# Reshaping a minibinder against a DUF2383 domain-containing protein

The target was a DUF2383 domain-containing protein from the Terrabacteria group.

Target sequence: MMNGNAELLNFIYQNSQMGTETVPRLLELVKNEKMRAHLQNQLKGYEDFQKKARSLLQKHGCEEKELSGMEKMKTYLMMNVQTMMDKSDSHIAQMMIQGSTMGITDAVKKLHDYSDAEKEIQTLMKDLQEFEEKSIEKLKEFL

Starting binder sequence: SNLTPEERAGAEHRKKVLKKEAAPGMPNLLERLFKSTDRKEQFRIFRAAIQYKAVMERYLNGEITEEETLRRLAEIIAALRAQ

Co-folded model of the target and the binder:
Amino acid sequence: MMNGNAELLNFIYQNSQMGTETVPRLLELVKNEKMRAHLQNQLKGYEDFQKKARSLLQKHGCEEKELSGMEKMKTYLMMNVQTMMDKSDSHIAQMMIQGSTMGITDAVKKLHDYSDAEKEIQTLMKDLQEFEEKSIEKLKEFL
Amino acid sequence: SNLTPEERAGAEHRKKVLKKEAAPGMPNLLERLFKSTDRKEQFRIFRAAIQYKAVMERYLNGEITEEETLRRLAEIIAALRAQ
């Protein structure tokens, strides 16, 4: 049975997992104290979304689908490549903005595709979208 | 780390060369990898991207020449297209 609740929640879970897997690695490179503080807040936000999505997956009897090993490896490869040439705070901010933009785009598409999902789940996705939008605005300060 | 002036100049030169001649190919590989939904295609592109990255790293570290770097990168792309 197709389940819009599961589709939205697993997107939120996986998008957040991408954040919790990548942000700590970028923190190893970022030097600016204000930017580091923002990244730590962003990491906490992803951890919170991951927990909320997991809780709602359980509440709705949906299977939790983690990022695969291949997806994690693809992400680490991309980060290593992008920082190989330029490890500056400005470049890292640019990388993060690009990633958040893709996440927002995907979130909006998912909301349209699964508009009949439970309201609380749609609200959590909209909260994630807003979180990413606010993160982008703060990251612009470090370009 | 603290490089000598000569080491820093060499590293900076290799970055410039790589940025112009090789690095533009990597964003394309990554985009194709992330857009692909076919598992066999994903594996082929992933392998190519890892090989491409490894060659770029060796060049940045001064381990291989510019000529050898460009040759190896082209071979990786050609092999991927032939599959």

Nothing was measured at the bench: all structures and effects on binding are computed predictions.

## The helices facing the target's Leu77 and Met78

The first round changed the binder's leucine 30 to valine and isoleucine 50 to leucine, and the binder ended up with weaker predicted binding. Leu30, in the first helix, had rested against the target's Leu77, Met78 and Val81, while Ile50, in the second, only grazed Leu77. The variant could not be placed reliably, though the shorter valine may have underfilled this nonpolar patch.

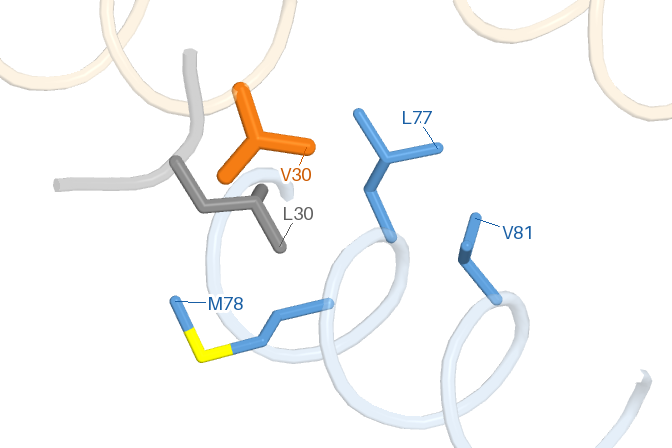
Leucine 30 to valine beside the target's Leu77, Met78 and Val81, with the old side chain gray, the new one orange and target residues blue. The close-ups each come from a single predicted structure, whose polar contacts are dashed; the text counts only contacts that most of the models share.

Our calculations indicated that replacing the binder's leucine 33 with valine and alanine 49 with glutamate disfavored complex formation. Leu33 had leaned on the target's Lys74, and Ala49 had brushed its Leu77. No dependable pose emerged, but a shorter reach or a charge beside leucine could have been costly.

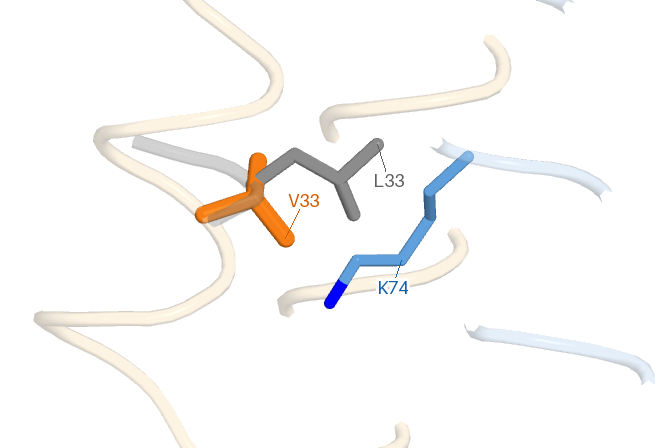
Leucine 33 to valine near the target's Lys74, with the variant overlaid on the earlier pose.

In the variant changing leucine 18 to valine and phenylalanine 34 to leucine, the binder's modelled hold was weaker. Leu18 had met the target's loop residue Met85, and Phe34 had covered its Lys74 and Met78. The new arrangement was uncertain, although both replacements removed nonpolar bulk.

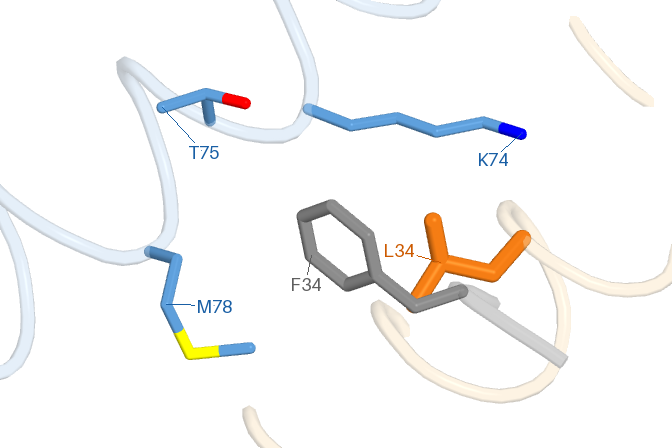
Phenylalanine 34 to leucine near the target's Lys74, Thr75 and Met78.

All told, changing the binder's proline 27 to tyrosine and alanine 49 to serine gave much stronger predicted binding, and this became the running best. Pro27 had made no lasting contact, whereas Tyr27 reached from the first helix to the target's Met78, Val81 and Gln82. Ser49, like alanine, only skimmed Leu77. The added ring was the likelier cause, though the replacements were not tested separately.

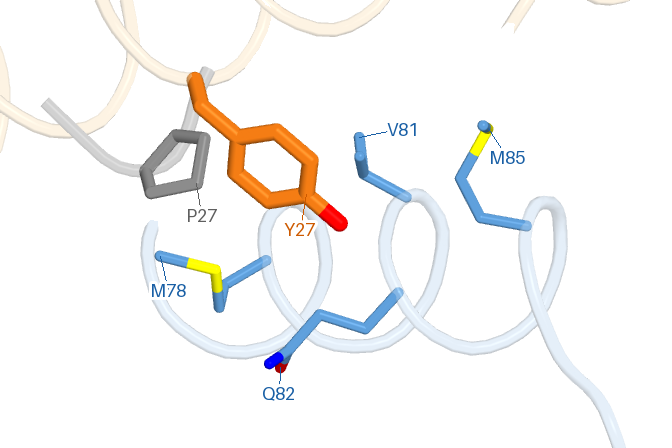
Proline 27 to tyrosine beside the target's Met78, Val81, Gln82 and Met85.

With phenylalanine 34 to leucine, arginine 39 to methionine and glutamate 57 to lysine, the binder's computed binding ended up far worse. Phe34 had lain against the target's Lys74 and Met78, and Glu57 against its Met84, while Arg39 had no regular partner. Without a trustworthy pose, the lost ring could not be disentangled from the altered charges.

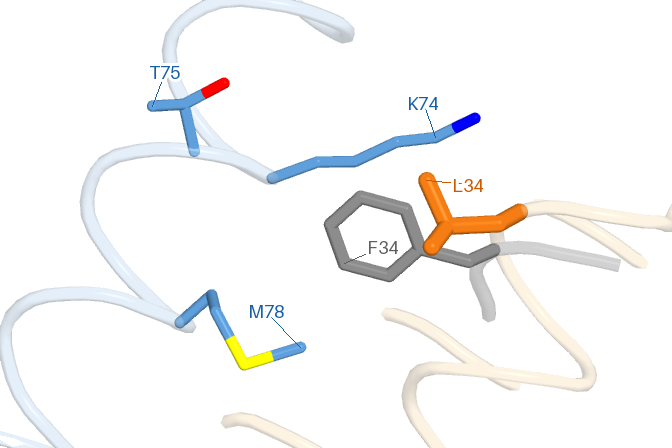
Phenylalanine 34 to leucine beside the target's Lys74, Thr75 and Met78.

Calculations indicated that changing the binder's leucine 30 to valine and leucine 33 to tryptophan strongly disfavored the complex. These leucines had spanned the target's helix from Lys74 to Val81. The model settled on no clear replacement for that arrangement; shrinking one side chain while enlarging its neighbor may have spoiled the fit.

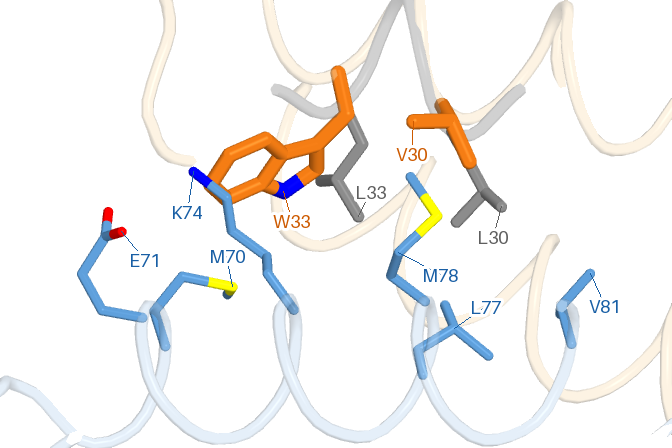
Leucine 33 to tryptophan and leucine 30 to valine, overlaid on the earlier pose near the target's Met70, Lys74, Leu77, Met78 and Val81.

## The binder's second helix

In the variant changing lysine 53 to phenylalanine and methionine 56 to glycine, the binder's predicted grip was much weaker. Lys53 had stretched along the target's Leu77, Asn80 and Val81, and Met56 had touched its Met84. The resulting pose was unreliable, but glycine offers no side chain for packing and tends to destabilize helices.

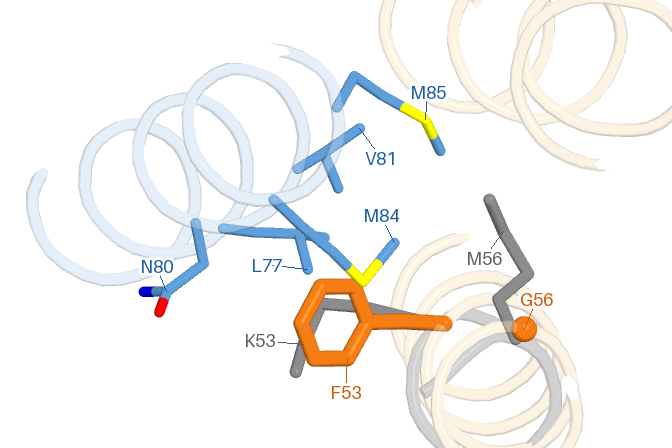
Lysine 53 to phenylalanine and methionine 56 to glycine near the target's Leu77, Asn80, Val81 and Met84.

Overall, the variant changing phenylalanine 46 to tyrosine and isoleucine 50 to valine was predicted to bind more strongly, and it became the running best. Tyr46 kept the old ring's contacts with the target's Met73 and Leu77, and Val50 still met Leu77. Elsewhere, the binder's Gln42 reached the target's Met70 and its Lys53 reached Met84, suggesting that these conservative replacements let the helix settle differently.

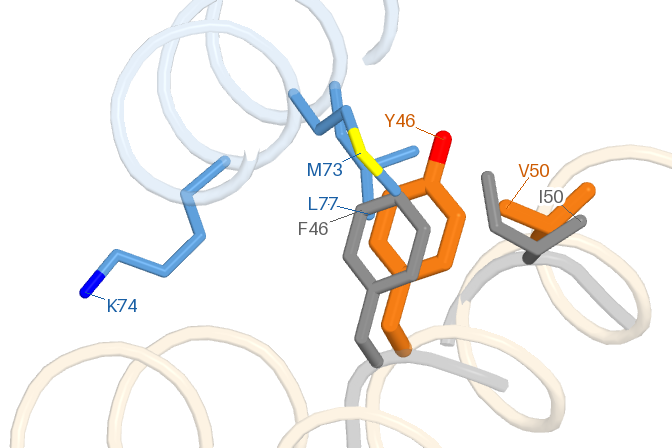
Phenylalanine 46 to tyrosine and isoleucine 50 to valine beside the target's Met73, Lys74 and Leu77.

As for lysine 19 to aspartate with lysine 53 to phenylalanine, the binder ended up binding far worse in the model. Asp19 lost the lysine's contact with the target's Met85. Phe53 touched Leu77 in place of Asn80, Val81 and Met84, and the binder's Glu57 also left Met84. Lysine's long, flexible carbon chain can pack against nonpolar residues, which may explain why neither a short acid nor a rigid ring reproduced its contacts.

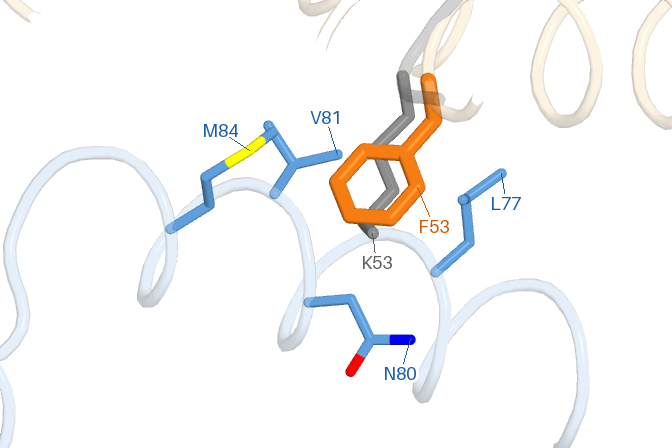
Lysine 53 to phenylalanine near the target's Leu77, Asn80, Val81 and Met84.

## The center of the interface and its margins

Our calculations indicated that changing the binder's tyrosine 27 to valine and leucine 30 to valine heavily disfavored association. Val27 fell short of the target's Met78 and Val81, and Val30 kept Leu77 and Met78 but lost Val81. New contacts from the binder's Leu18 to Met85 and Ser49 to Leu77 apparently could not compensate for the thinner center.

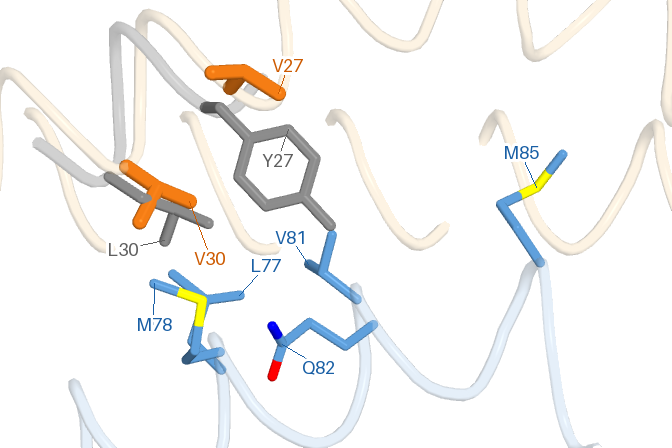
Leucine 30 to valine and tyrosine 27 to valine near the target's Leu77, Met78, Val81 and Gln82.

In the variant changing leucine 33 to aspartate and glutamine 42 to valine, the binder's computed hold was far weaker. Leu33 had contacted the target's Lys74, and Gln42 its Met70. Aspartate might seem a natural partner for lysine, but no credible pose supported such a pairing, and the leucine's nonpolar surface may have mattered more.

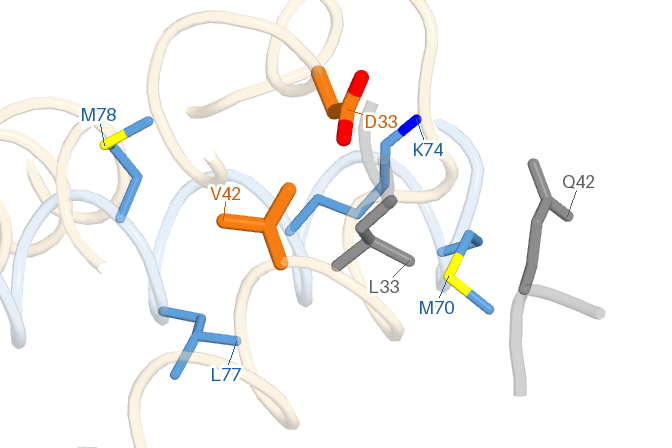
Leucine 33 to aspartate and glutamine 42 to valine, overlaid on the earlier pose near the target's Met70 and Lys74.

Taken together, changing the binder's lysine 19 to glutamate and phenylalanine 34 to tyrosine gave much weaker predicted binding. Glu19 still touched the target's Met85. Tyr34 retained the packing against Lys74 and Met78 and added hydrogen bonds to the backbone of Lys74 and Thr75, while the binder's Lys15 hydrogen-bonded to the backbone of Met85. These contacts did not explain the loss; charge reversal or the cost of stripping water from a hydroxyl might have contributed.

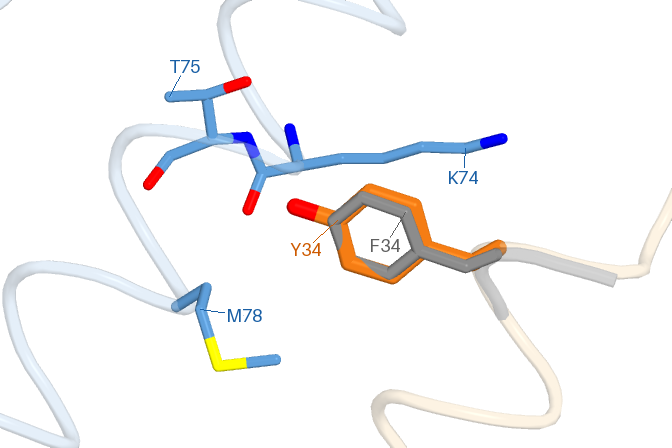
Phenylalanine 34 to tyrosine beside the target's Lys74, Thr75 and Met78.

With alanine 23 to phenylalanine, glycine 25 to isoleucine and valine 50 to isoleucine, the binder ended up with better predicted binding and became the running best. Ala23 had scarcely reached the target's Met85, but Phe23 nestled against Val81, Met84 and Met85. The binder's Lys15, Leu18 and Leu60 also gained contact with Met85. Ile25, like glycine, had no stable target contact, and the restored Ile50 stayed on Leu77. Filling space beside the methionines plausibly helped, although no replacement was isolated.

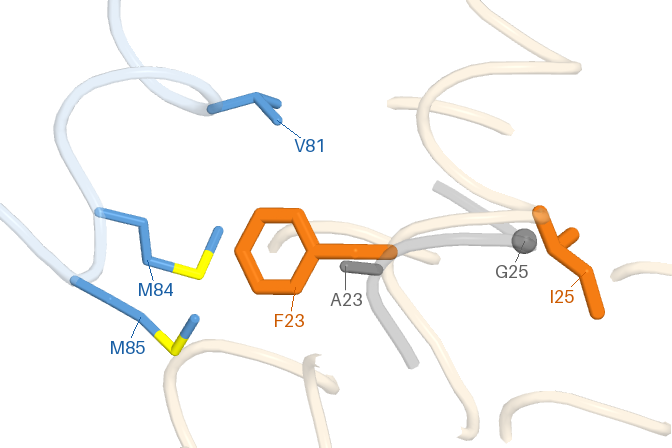
Alanine 23 to phenylalanine and glycine 25 to isoleucine, with the target's Val81, Met84 and Met85.

## Around the target's Val81 and Met85

Calculations indicated that changing the binder's tyrosine 27 to phenylalanine and leucine 30 to phenylalanine greatly disfavored the complex. Phe30 kept the leucine's partners, the target's Leu77, Met78 and Val81, but Phe27 lost hold of Met78 and Val81, and the binder's Phe23 slipped from Met84. Either the larger residue at 30 displaced its neighbors or the tyrosine hydroxyl mattered; this round could not tell which.

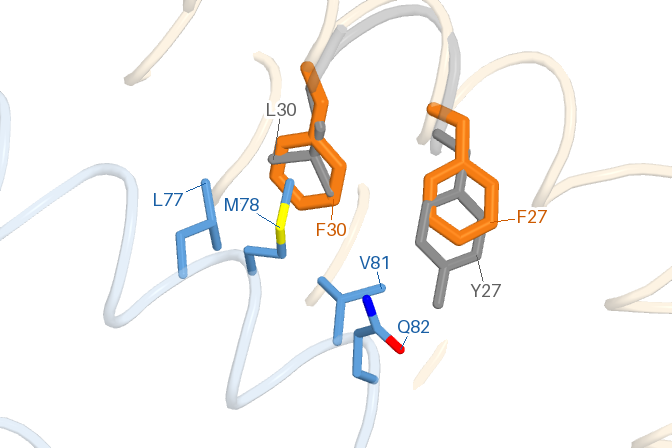
Leucine 30 to phenylalanine and tyrosine 27 to phenylalanine near the target's Leu77, Met78, Val81 and Gln82.

In the variant changing tyrosine 27 to threonine and lysine 53 to leucine, the binder's modelled grip was weaker. Thr27 no longer reached the target's Met78 and Val81, and Leu53 kept Val81 while giving up Leu77, Asn80 and Met84. The binder's Ser49 took over from Ile50 against Leu77. Both new side chains were probably too short.

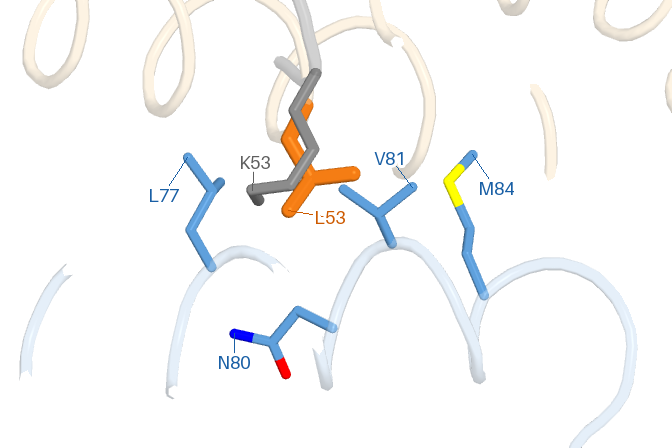
Lysine 53 to leucine near the target's Leu77, Asn80, Val81 and Met84.

All told, the variant changing lysine 15 to methionine and phenylalanine 23 to glutamate was predicted to bind far more weakly. Both original residues had touched the target's Met85, with Phe23 also covering Val81 and Met84. The variant's position was unresolved, but a carboxylate would be poorly suited to such oily surroundings.

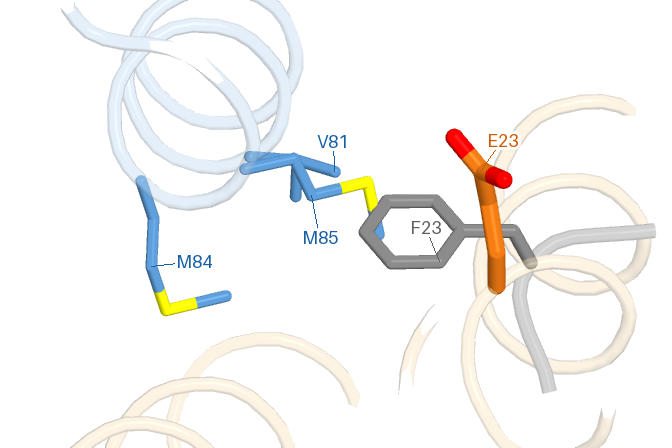
Phenylalanine 23 to glutamate near the target's Val81, Met84 and Met85.

## The flank at the target's Met70 and Lys74

As for phenylalanine 23 to serine with leucine 33 to tyrosine, the binder's computed binding ended up much worse. Ser23 gave up the target's Val81 and Met84 and only grazed Met85, while Tyr33 met Met70 instead of Lys74. The binder's Lys19 and Leu60 lost Met85 and its Gln42 lost Met70, suggesting that both ends of the interface had loosened.

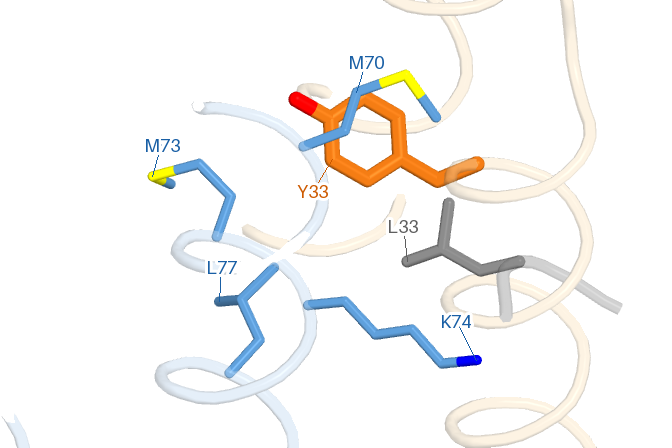
Leucine 33 to tyrosine near the target's Met70, Met73, Lys74 and Leu77.

Our calculations indicated that changing the binder's leucine 33 to valine and phenylalanine 34 to leucine strongly disfavored binding. Val33 lost the target's Lys74, while Leu34 kept Lys74 but lost Met78. Farther away, the binder's Phe23 parted from Met84. The smaller pair seemed unable to cover this flank.

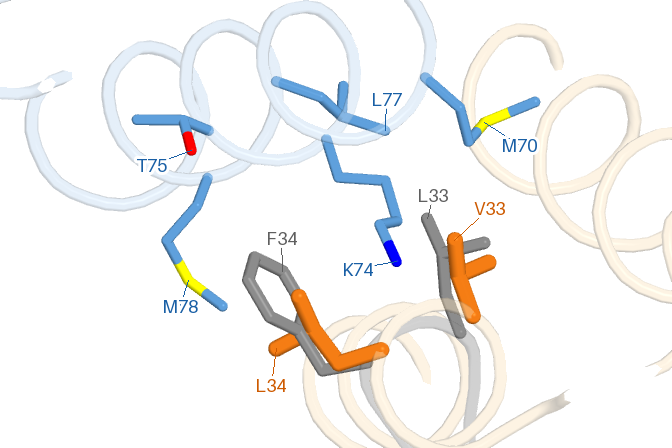
Phenylalanine 34 to leucine and leucine 33 to valine near the target's Met70, Lys74, Thr75 and Met78.

In the variant changing glutamine 42 to arginine, glutamate 57 to alanine and leucine 60 to methionine, the binder's predicted hold was far weaker. Along the second helix, Gln42 had touched the target's Met70, Glu57 its Met84, and Leu60 both Met84 and Met85. No convincing pose remained to show which replacement was responsible.

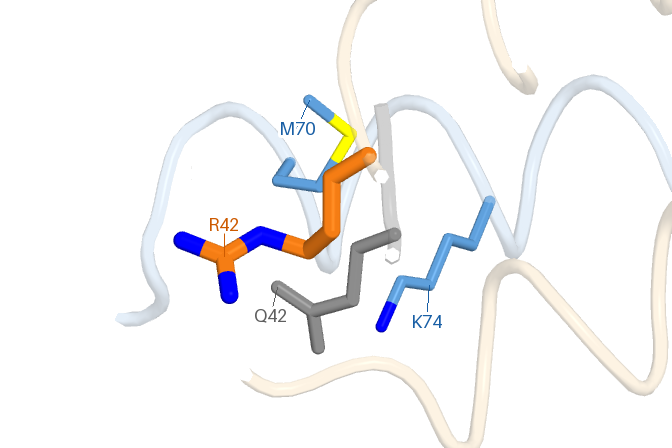
Glutamine 42 to arginine near the target's Met70 and Lys74.

## The whole interface

The best design overall was the one that introduced Phe23. It carried proline 27 to tyrosine, alanine 49 to serine, phenylalanine 46 to tyrosine, alanine 23 to phenylalanine and glycine 25 to isoleucine, with position 50 back to isoleucine. Its interface was modelled with confidence, and its predicted binding was far better than the starting binder's.

Final binder sequence: SNLTPEERAGAEHRKKVLKKEAFPIMYNLLERLFKSTDRKEQFRIYRASIQYKAVMERYLNGEITEEETLRRLAEIIAALRAQ

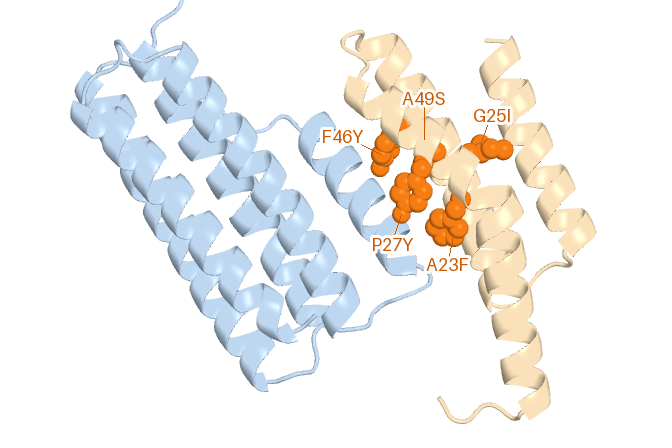
The final complex, with the target pale blue, the binder pale orange and side chains that differ from the start as orange spheres.

The predictions favored broad nonpolar packing along the target's methionine-rich stretch from Met70 to Met85. In the binder's first helix, that meant aromatic rings at 23, against the target's Val81, Met84 and Met85, and at 27, against Met78 and Val81. Leucines at 30 and 33 and phenylalanine at 34 covered the surface from Lys74 to Val81, while Lys15, Leu18 and Lys19 bordered Met85.

In the binder's second helix, the predictions favored Gln42 and Tyr46 toward the target's Met70 and Met73, a branched nonpolar residue at 50 against Leu77, and a long, flexible lysine at 53. The binder's Met56, Glu57 and Leu60 completed the packing around the target's Met84.

Since replacements always came in groups, these preferences remain inferences. The predictions argued against shortening the main packing residues, enlarging the binder's Leu30 or Leu33, replacing its Lys53, or putting acids at 19, 23 or 33. Extra hydrogen bonds did not guarantee a predicted gain; the clearest gains in contact came where a ring reached nonpolar target surface that a small residue had left uncovered.